An arginine, long and positively charged, sits among the helical leucines at this site on an SCP2 domain-containing protein from an Acidimicrobiia bacterium. That protein was the target for a 74-residue minibinder, which was altered one mutant at a time. All the structures and binding effects described here came from a prediction model, not from laboratory measurements.

The target sequence, possibly one domain of the full protein: MRDPQYRRGLVLEYLSDEWIQEADAALEASGLRAPDGERFAVEQRVGEVVFHMVFDSSGVSVRTGAASDPAVVFCQSWDTAVAIAQGEQSAEEAVLNGEITFEGDPMALLSHRRLLAHAEDVFADVRARTAWDT

The starting binder: NEEEEEEDEDEKKEKKRKKLKQLEVLEYIRKEYKGSDKTDEELREIYKKAYKKYKHVFSEKEILSLFLAVVFLN

A model of the two together, with the target as the first chain:
């Protein structure tokens, strides 16, 4: 029901448990899924916050915590992530400056690049409902 | 502070030089990437060409990061 939001007002803190739950609900509603027989996970480390996405034929999810077998782990500081989320810095610029780094095999994500872009569009919608102006 | 000013000037020169080189690699990759959809094999070939051309300037990981910025973030 829509009423659970009264306890928190209408404000979601970026990457809080509540923010991640809203992002997960949005991903579920989107109907995005990986092709049959494919499954991969992407882990994000944003300062002290760790979360991960799982893509498979059942859908796309996001959860707090580390993935068990991530294809890639992306790392950035909190300040970098917030600047990108607020539109003050592009993700491309952050990569150029060494502010986003990775572990694992990002070439494994090439065949999924469009699915990943669609999932990012879902995250953009959730960011519009975040406490910070974006 | 005089010492901090001298250090900042040298750091600015080096950062500018590195940035100009990074932009050169990005432009090379963008030119190869521009246009219609690419297959995974075509994208891997673009990476291989960029690596071969620039491996004497940047590490493999640095070139890979620039390639991924074009393919995933542009």

The arginine is the target's Arg113, and it formed a salt bridge with Asp40 in the binder's second helix. The binder's third helix lay across a nonpolar patch of the target that included Phe102, Pro106, Met107 and Leu110, while its first helix reached the target's Glu92 and Leu96. Each mutant was built on the current lead, initially the starting binder, and compared with it.

S65G+L73Q changed two positions in the third helix. Ser65 had only grazed the target's Val95 and Phe102, while Leu73 had rested against Ala91 and Glu92. In the prediction, this mutant behaved as a weaker binder, and it was dropped. Gln73 kept Glu92 but lost Ala91. A polar amide may suit that spot less well than leucine, though glycine also tends to destabilize helices, and either could be responsible.

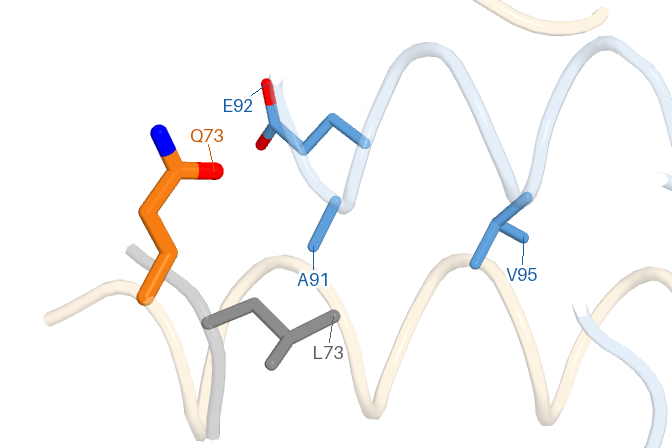
L73Q beside Ala91, Glu92 and Val95, with the old side chain in gray, the new one in orange and target residues in blue. These views use one predicted model apiece and draw its polar contacts as dashes; the description keeps to bonds found in a majority of the models.

L66V shortened a third-helix leucine that had leaned on the target's Leu96. According to the model, it likely enhanced binding, and it became the current lead. Val66 still touched Leu96, while the binder's Ala69 gained Val95 and Leu96 and its Leu73 gained Val95. The smaller side chain probably let the helix settle closer to this nonpolar stretch.

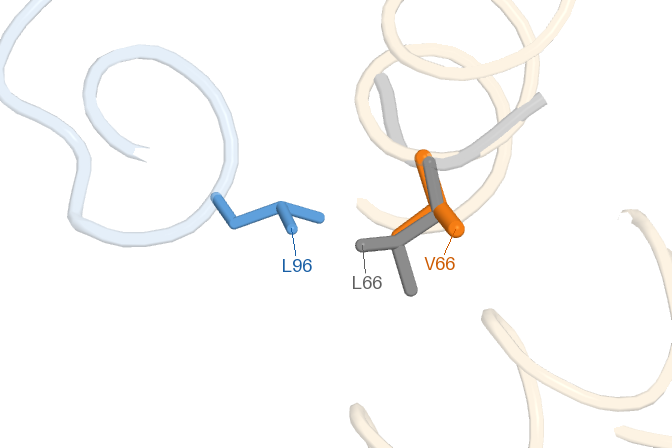
L66V next to the target's Leu96.

Q22M+L68V+F72L came next. In the first helix, Gln22 had touched the target's Leu96 and hydrogen-bonded to its backbone. In the third, Leu68 had met Phe102 and Pro106, and Phe72 had met Leu109, Leu110, Arg113 and Leu116. With these changes, binding was predicted to be better, and all three were carried forward.

Met22 kept the Leu96 contact without the hydrogen bond. Val68 traded the target's Phe102 for Phe74, and Leu72 traded Leu116 for Pro106. The binder's Leu73 also reached Phe74 and let go of Glu92, while Val66 and Ala69 left Leu96. Smaller nonpolar side chains may have reseated the third helix, but no single change can take the credit.

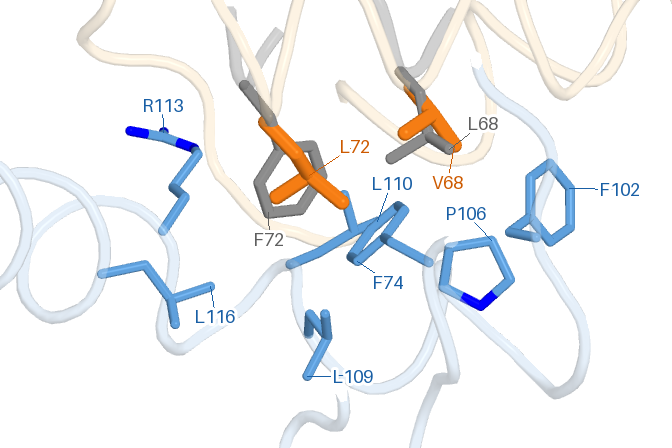
F72L and L68V among target residues including Phe74, Phe102, Pro106, Leu109, Leu110 and Arg113.

Consider K19S+L23H+F67Y. In the first helix, Lys19 had hydrogen-bonded to the target's Asn97 and Leu23 had brushed Leu96, while Phe67 in the third had lain against Met107 and Leu110. The combination hurt predicted binding and was set aside. Neither Ser19 nor His23 held a steady contact, and the binder's Leu72 lost Arg113. Tyr67 kept the phenylalanine's partners, so the cost may have come from the first helix, although a hydroxyl beside nonpolar residues could also have contributed.

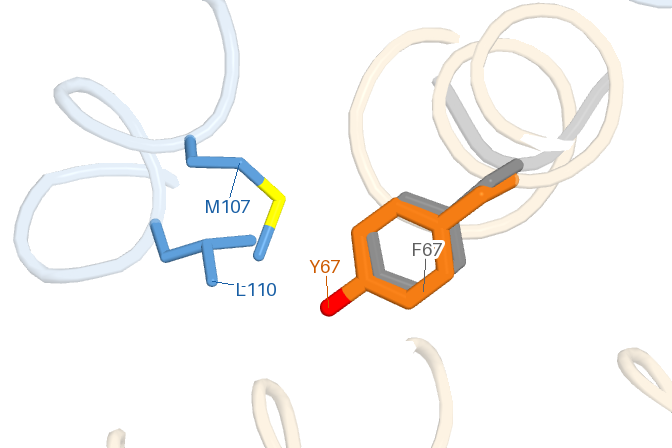
F67Y beside the target's Met107 and Leu110.

L43I+L64I+V71A touched the second and third helices. Leu43 had contacted the target's Leu110 and Arg113, Leu64 had covered Phe102, Pro106 and Met107, and Val71 had skimmed Leu110 and Arg113. The modelled interface was plausibly much less stable afterward, so the current lead stayed. Ile43 lost Arg113, Ile64 lost Met107, and the binder's Phe67 and Leu73 lost Leu110 and Phe74, respectively. New hydrogen bonds to Arg113 evidently did not compensate. Isoleucine branches closer to the backbone than leucine, which may have spoiled the fit.

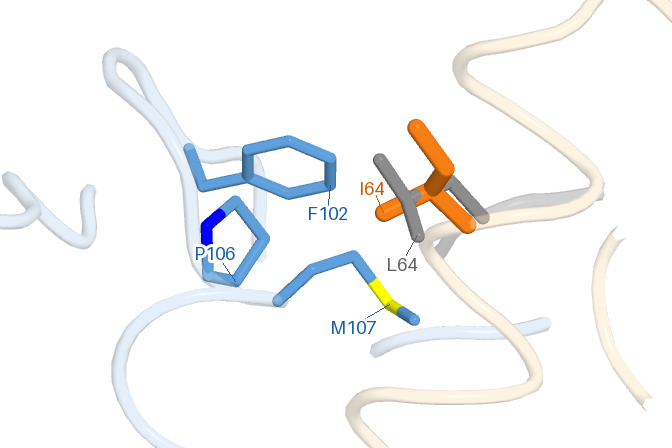
L64I against the target's Phe102, Pro106 and Met107.

L26N+F67K replaced the first helix's Leu26, which had touched the target's Glu92 and Leu96, along with Phe67 over Met107 and Leu110. It behaved in the model as a severely compromised binder and was discarded. The prediction could not settle on a reliable placement, leaving no new contacts to read. Putting an amide and a charge against greasy surfaces was the likely problem.

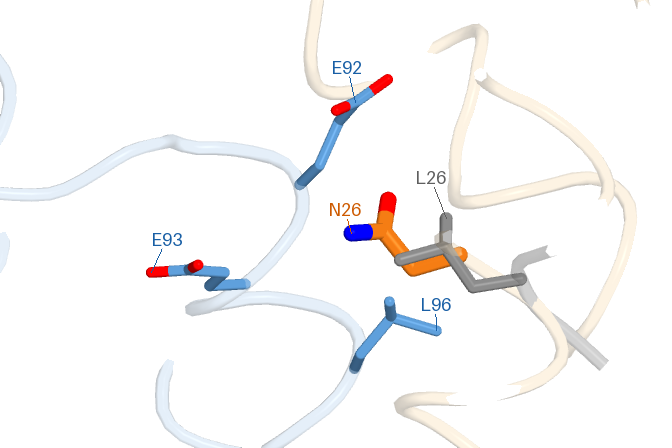
L26N near the target's Glu92, Glu93 and Leu96.

L26I+D37Q+V70Y paired another change at Leu26 with two at the fringe, where the loop residue Asp37 had just reached the target's Arg114 and the third helix's Val70 had grazed Glu92. The model indicated that it likely diminished binding by a large margin, and it was not kept. Ile26 held Leu96 but lost Glu92, and Tyr70 moved onto Leu96. The salt bridge from the binder's Arg30 to Glu92 vanished, as did the contacts from Val68 and Leu73 to the target's Phe74. The branched isoleucine or the bulky tyrosine may have shifted the helices.

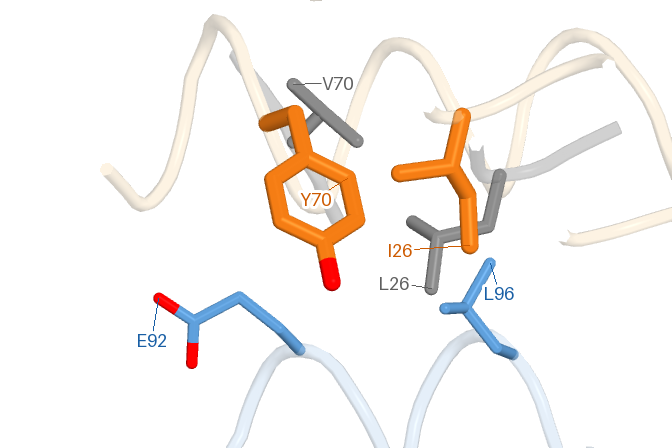
L26I and V70Y beside the target's Glu92 and Leu96.

F67E+V68A+V71R fell entirely within the third helix. Phe67 had covered the target's Met107 and Leu110, Val68 had met Phe74 and Pro106, and Val71 had sat at the edge of Leu110 and Arg113. Binding was expected to be far poorer with these changes, and they were dropped. No trustworthy bound structure emerged. Adding charges while removing nonpolar bulk probably left the helix ill matched to the patch.

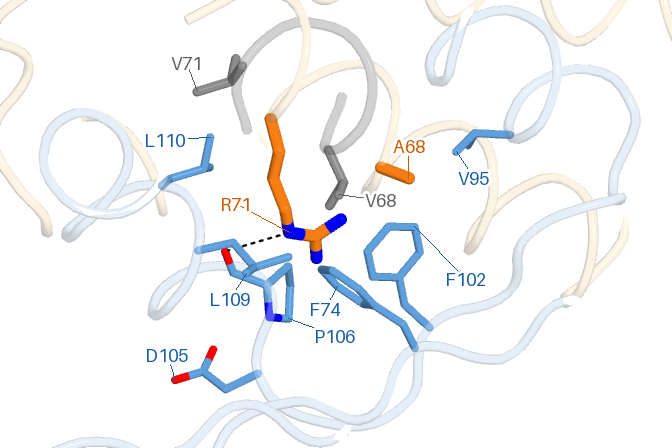
V68A and V71R near target residues including Phe74, Phe102, Pro106, Leu109 and Leu110.

Then there was L43M+F67Q+A69N. Leu43 had rested on the target's Leu110 and Arg113, Phe67 on Met107 and Leu110, and Ala69 on Glu92 and Val95. This set badly hurt predicted binding and went no further. Again the model could not place the binder with confidence. Glutamine lacks the broad nonpolar face of phenylalanine, and asparagine may have crowded the space alanine occupied.

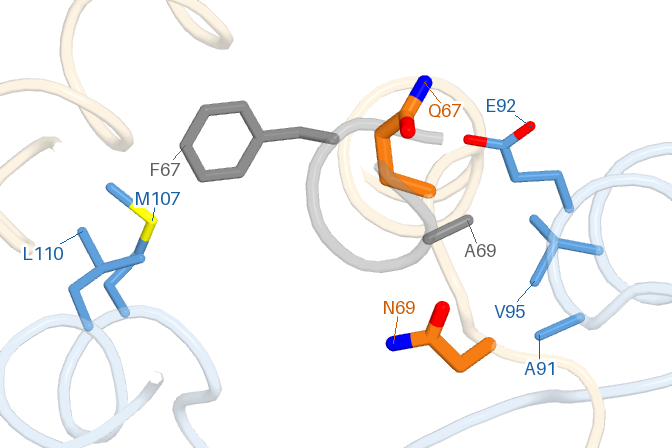
A69N and F67Q laid onto the earlier design's pose, near the target's Ala91, Glu92, Val95, Met107 and Leu110.

D40N neutralized a second-helix aspartate that, in the current lead, touched the target's Leu110 and Ser111. The predicted interface was plausibly as stable as before, and Asp40 stayed. Asn40 kept those contacts and hydrogen-bonded to Arg113, suggesting that a negative charge was not essential here.

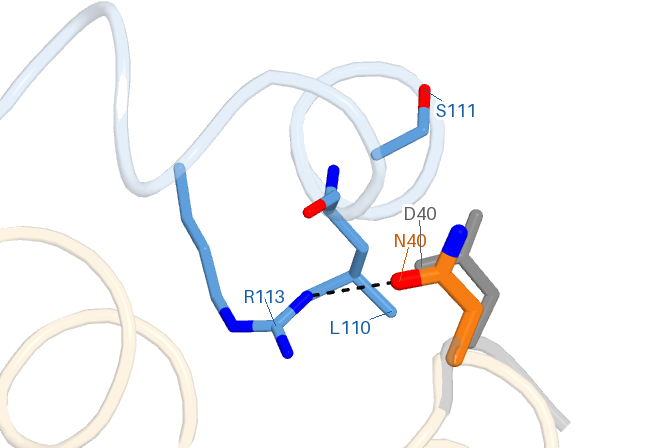
D40N with the target's Leu110, Ser111 and Arg113.

V25A+F58L trimmed a first-helix valine and a loop phenylalanine, neither in steady contact with the target. The mutant behaved as an improved binder in the prediction and became the current lead. The new residues did not engage the target either, but the binder's Leu23 took over from Met22 on Leu96. The contacts do not really explain the gain, which may reflect the binder's internal packing.

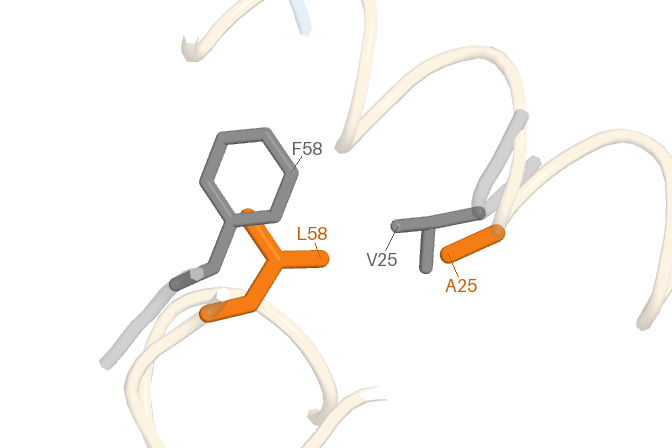
V25A and F58L, with no target residue close enough to draw.

Y47H swapped a second-helix ring that had rested on the target's Met107. By the model's account it likely had no effect on binding, and it was not adopted. His47 still touched Met107 and the binder's Val68 picked up Phe102, so a smaller ring seemed sufficient.

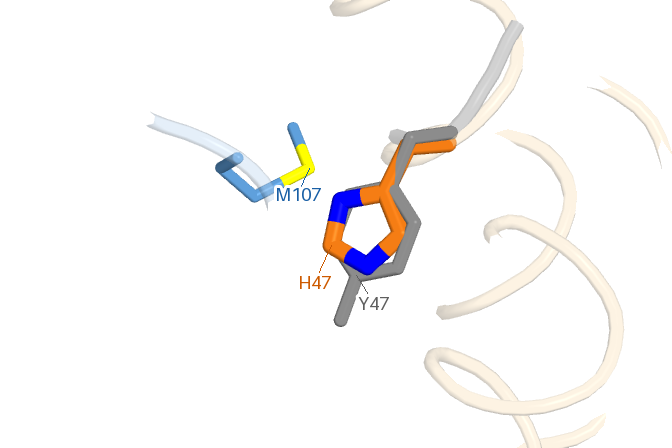
Y47H beside the target's Met107.

D8T+Y47H combined the same swap over Met107 with a change at the first helix's Asp8, which had no lasting target contact. Binding was predicted to be comparable, leaving the current lead in place. Thr8 stayed clear of the target, and the contacts shifted as they had with Y47H alone.

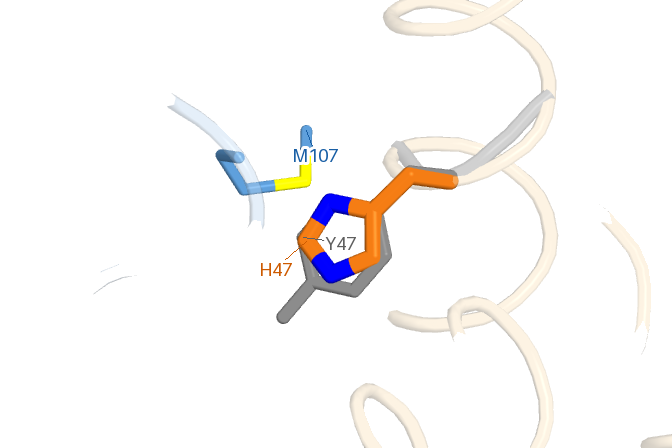
Y47H from the D8T+Y47H mutant, next to the target's Met107.

R44Y+V70Y introduced two tyrosines. Arg44, in the second helix, had hydrogen-bonded to the backbone of the target's Met107 and touched Leu110, while Val70 had only brushed Glu92. The pair hurt computed binding and was rejected. Tyr44 lay against Met107 but lost both the hydrogen bond and Leu110, and the binder's Ser36 lost its backbone hydrogen bond to Arg114. Tyr70 remained marginal. Losing the arginine's grip is a reasonable explanation, though V70Y had appeared in another weakened mutant too.

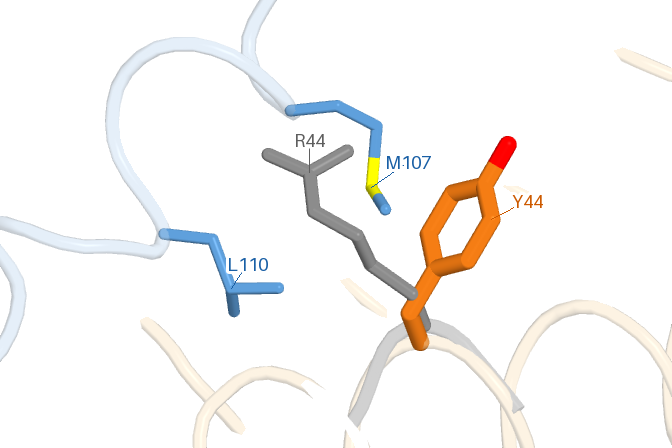
R44Y near the target's Met107 and Leu110.

L23I altered the first-helix leucine now resting on the target's Leu96. The modelled interface appeared about as stable as before, and Leu23 was retained. Ile23 made the same contact, so either nonpolar shape seemed to serve.

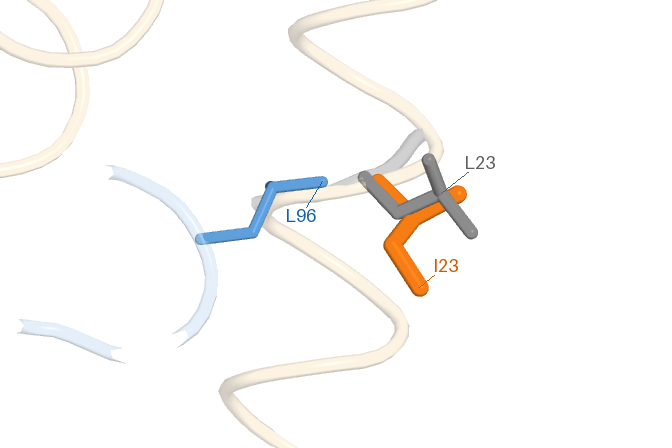
L23I against the target's Leu96.

E6G+L20A+R30K lay wholly in the first helix. Glu6 and Leu20 had no consistent target partners, whereas Arg30 had formed a salt bridge with Glu92. The mutant was predicted to behave like the current lead and did not replace it. Lys30 preserved the bridge, probably because it carries the same charge, and Gly6 and Ala20 stayed off the target.

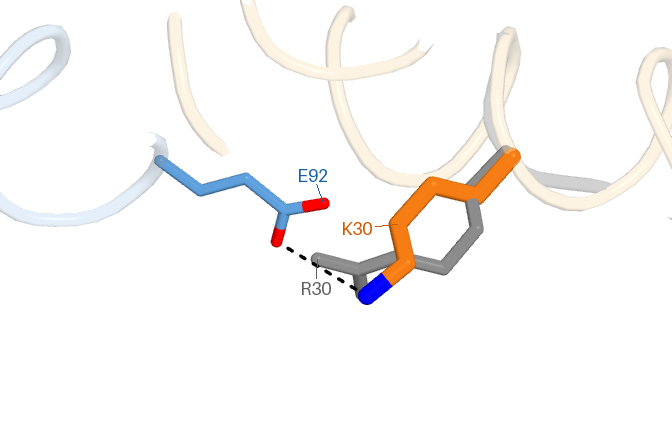
R30K beside the target's Glu92.

K34G removed a loop side chain that had made no stable contact with the target. The model suggested that binding was likely unaffected, and the change was not kept. Gly34 made no steady contact either, consistent with a position outside the interface.

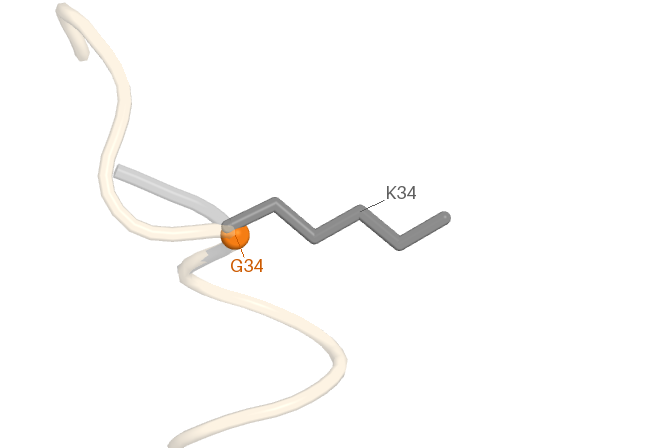
K34G, with no target residue near enough to show.

The best design overall was the V25A+F58L mutant, which also carried L66V and Q22M+L68V+F72L. It was predicted to bind far better than the starting binder, with a confidently modelled interface.

Its sequence: NEEEEEEDEDEKKEKKRKKLKMLEALEYIRKEYKGSDKTDEELREIYKKAYKKYKHVLSEKEILSVFVAVVLLN

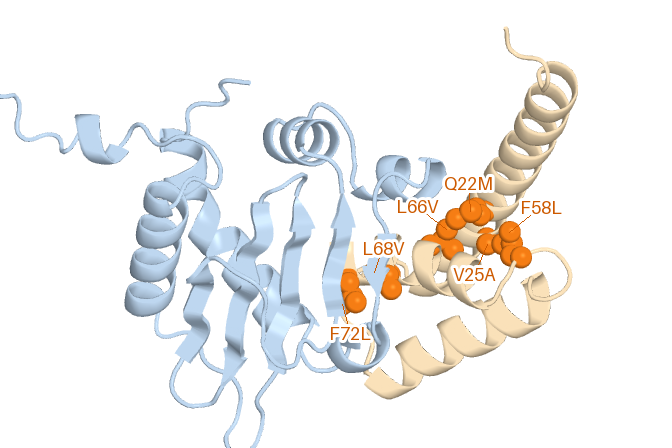
The whole final complex, with the target in pale blue, the binder in pale orange and side chains that differ from the start as orange spheres.

The predictions favored a closely fitted, nonpolar third helix. The binder's Leu64 and Phe67 covered the target's Phe102, Pro106, Met107 and Leu110, with Val68, Leu72 and Leu73 extending the contact to Phe74 and Leu109. Modest side chains did well at binder positions 66, 68 and 72, with alanine retained at 69. On either side, the binder's Leu43 met the target's Leu110 and Arg113, and its Leu23 and Leu26 met Leu96.

Around that core, the favored binder had a positive residue at 30 for the target's Glu92, aspartate or asparagine at 40 for Arg113, and tyrosine or histidine at 47 for Met107. It also kept hydrogen bonds from Lys19 to the target's Asn97, and from Arg44 and Lys61 to the backbone of Met107 and Phe102. The model disfavored mutants with polar or charged residues at binder positions 26, 67 or 73, isoleucine at 26, 43 or 64, or tyrosine at 70. Each of those came with other changes, so the warnings apply most firmly to the combinations tried.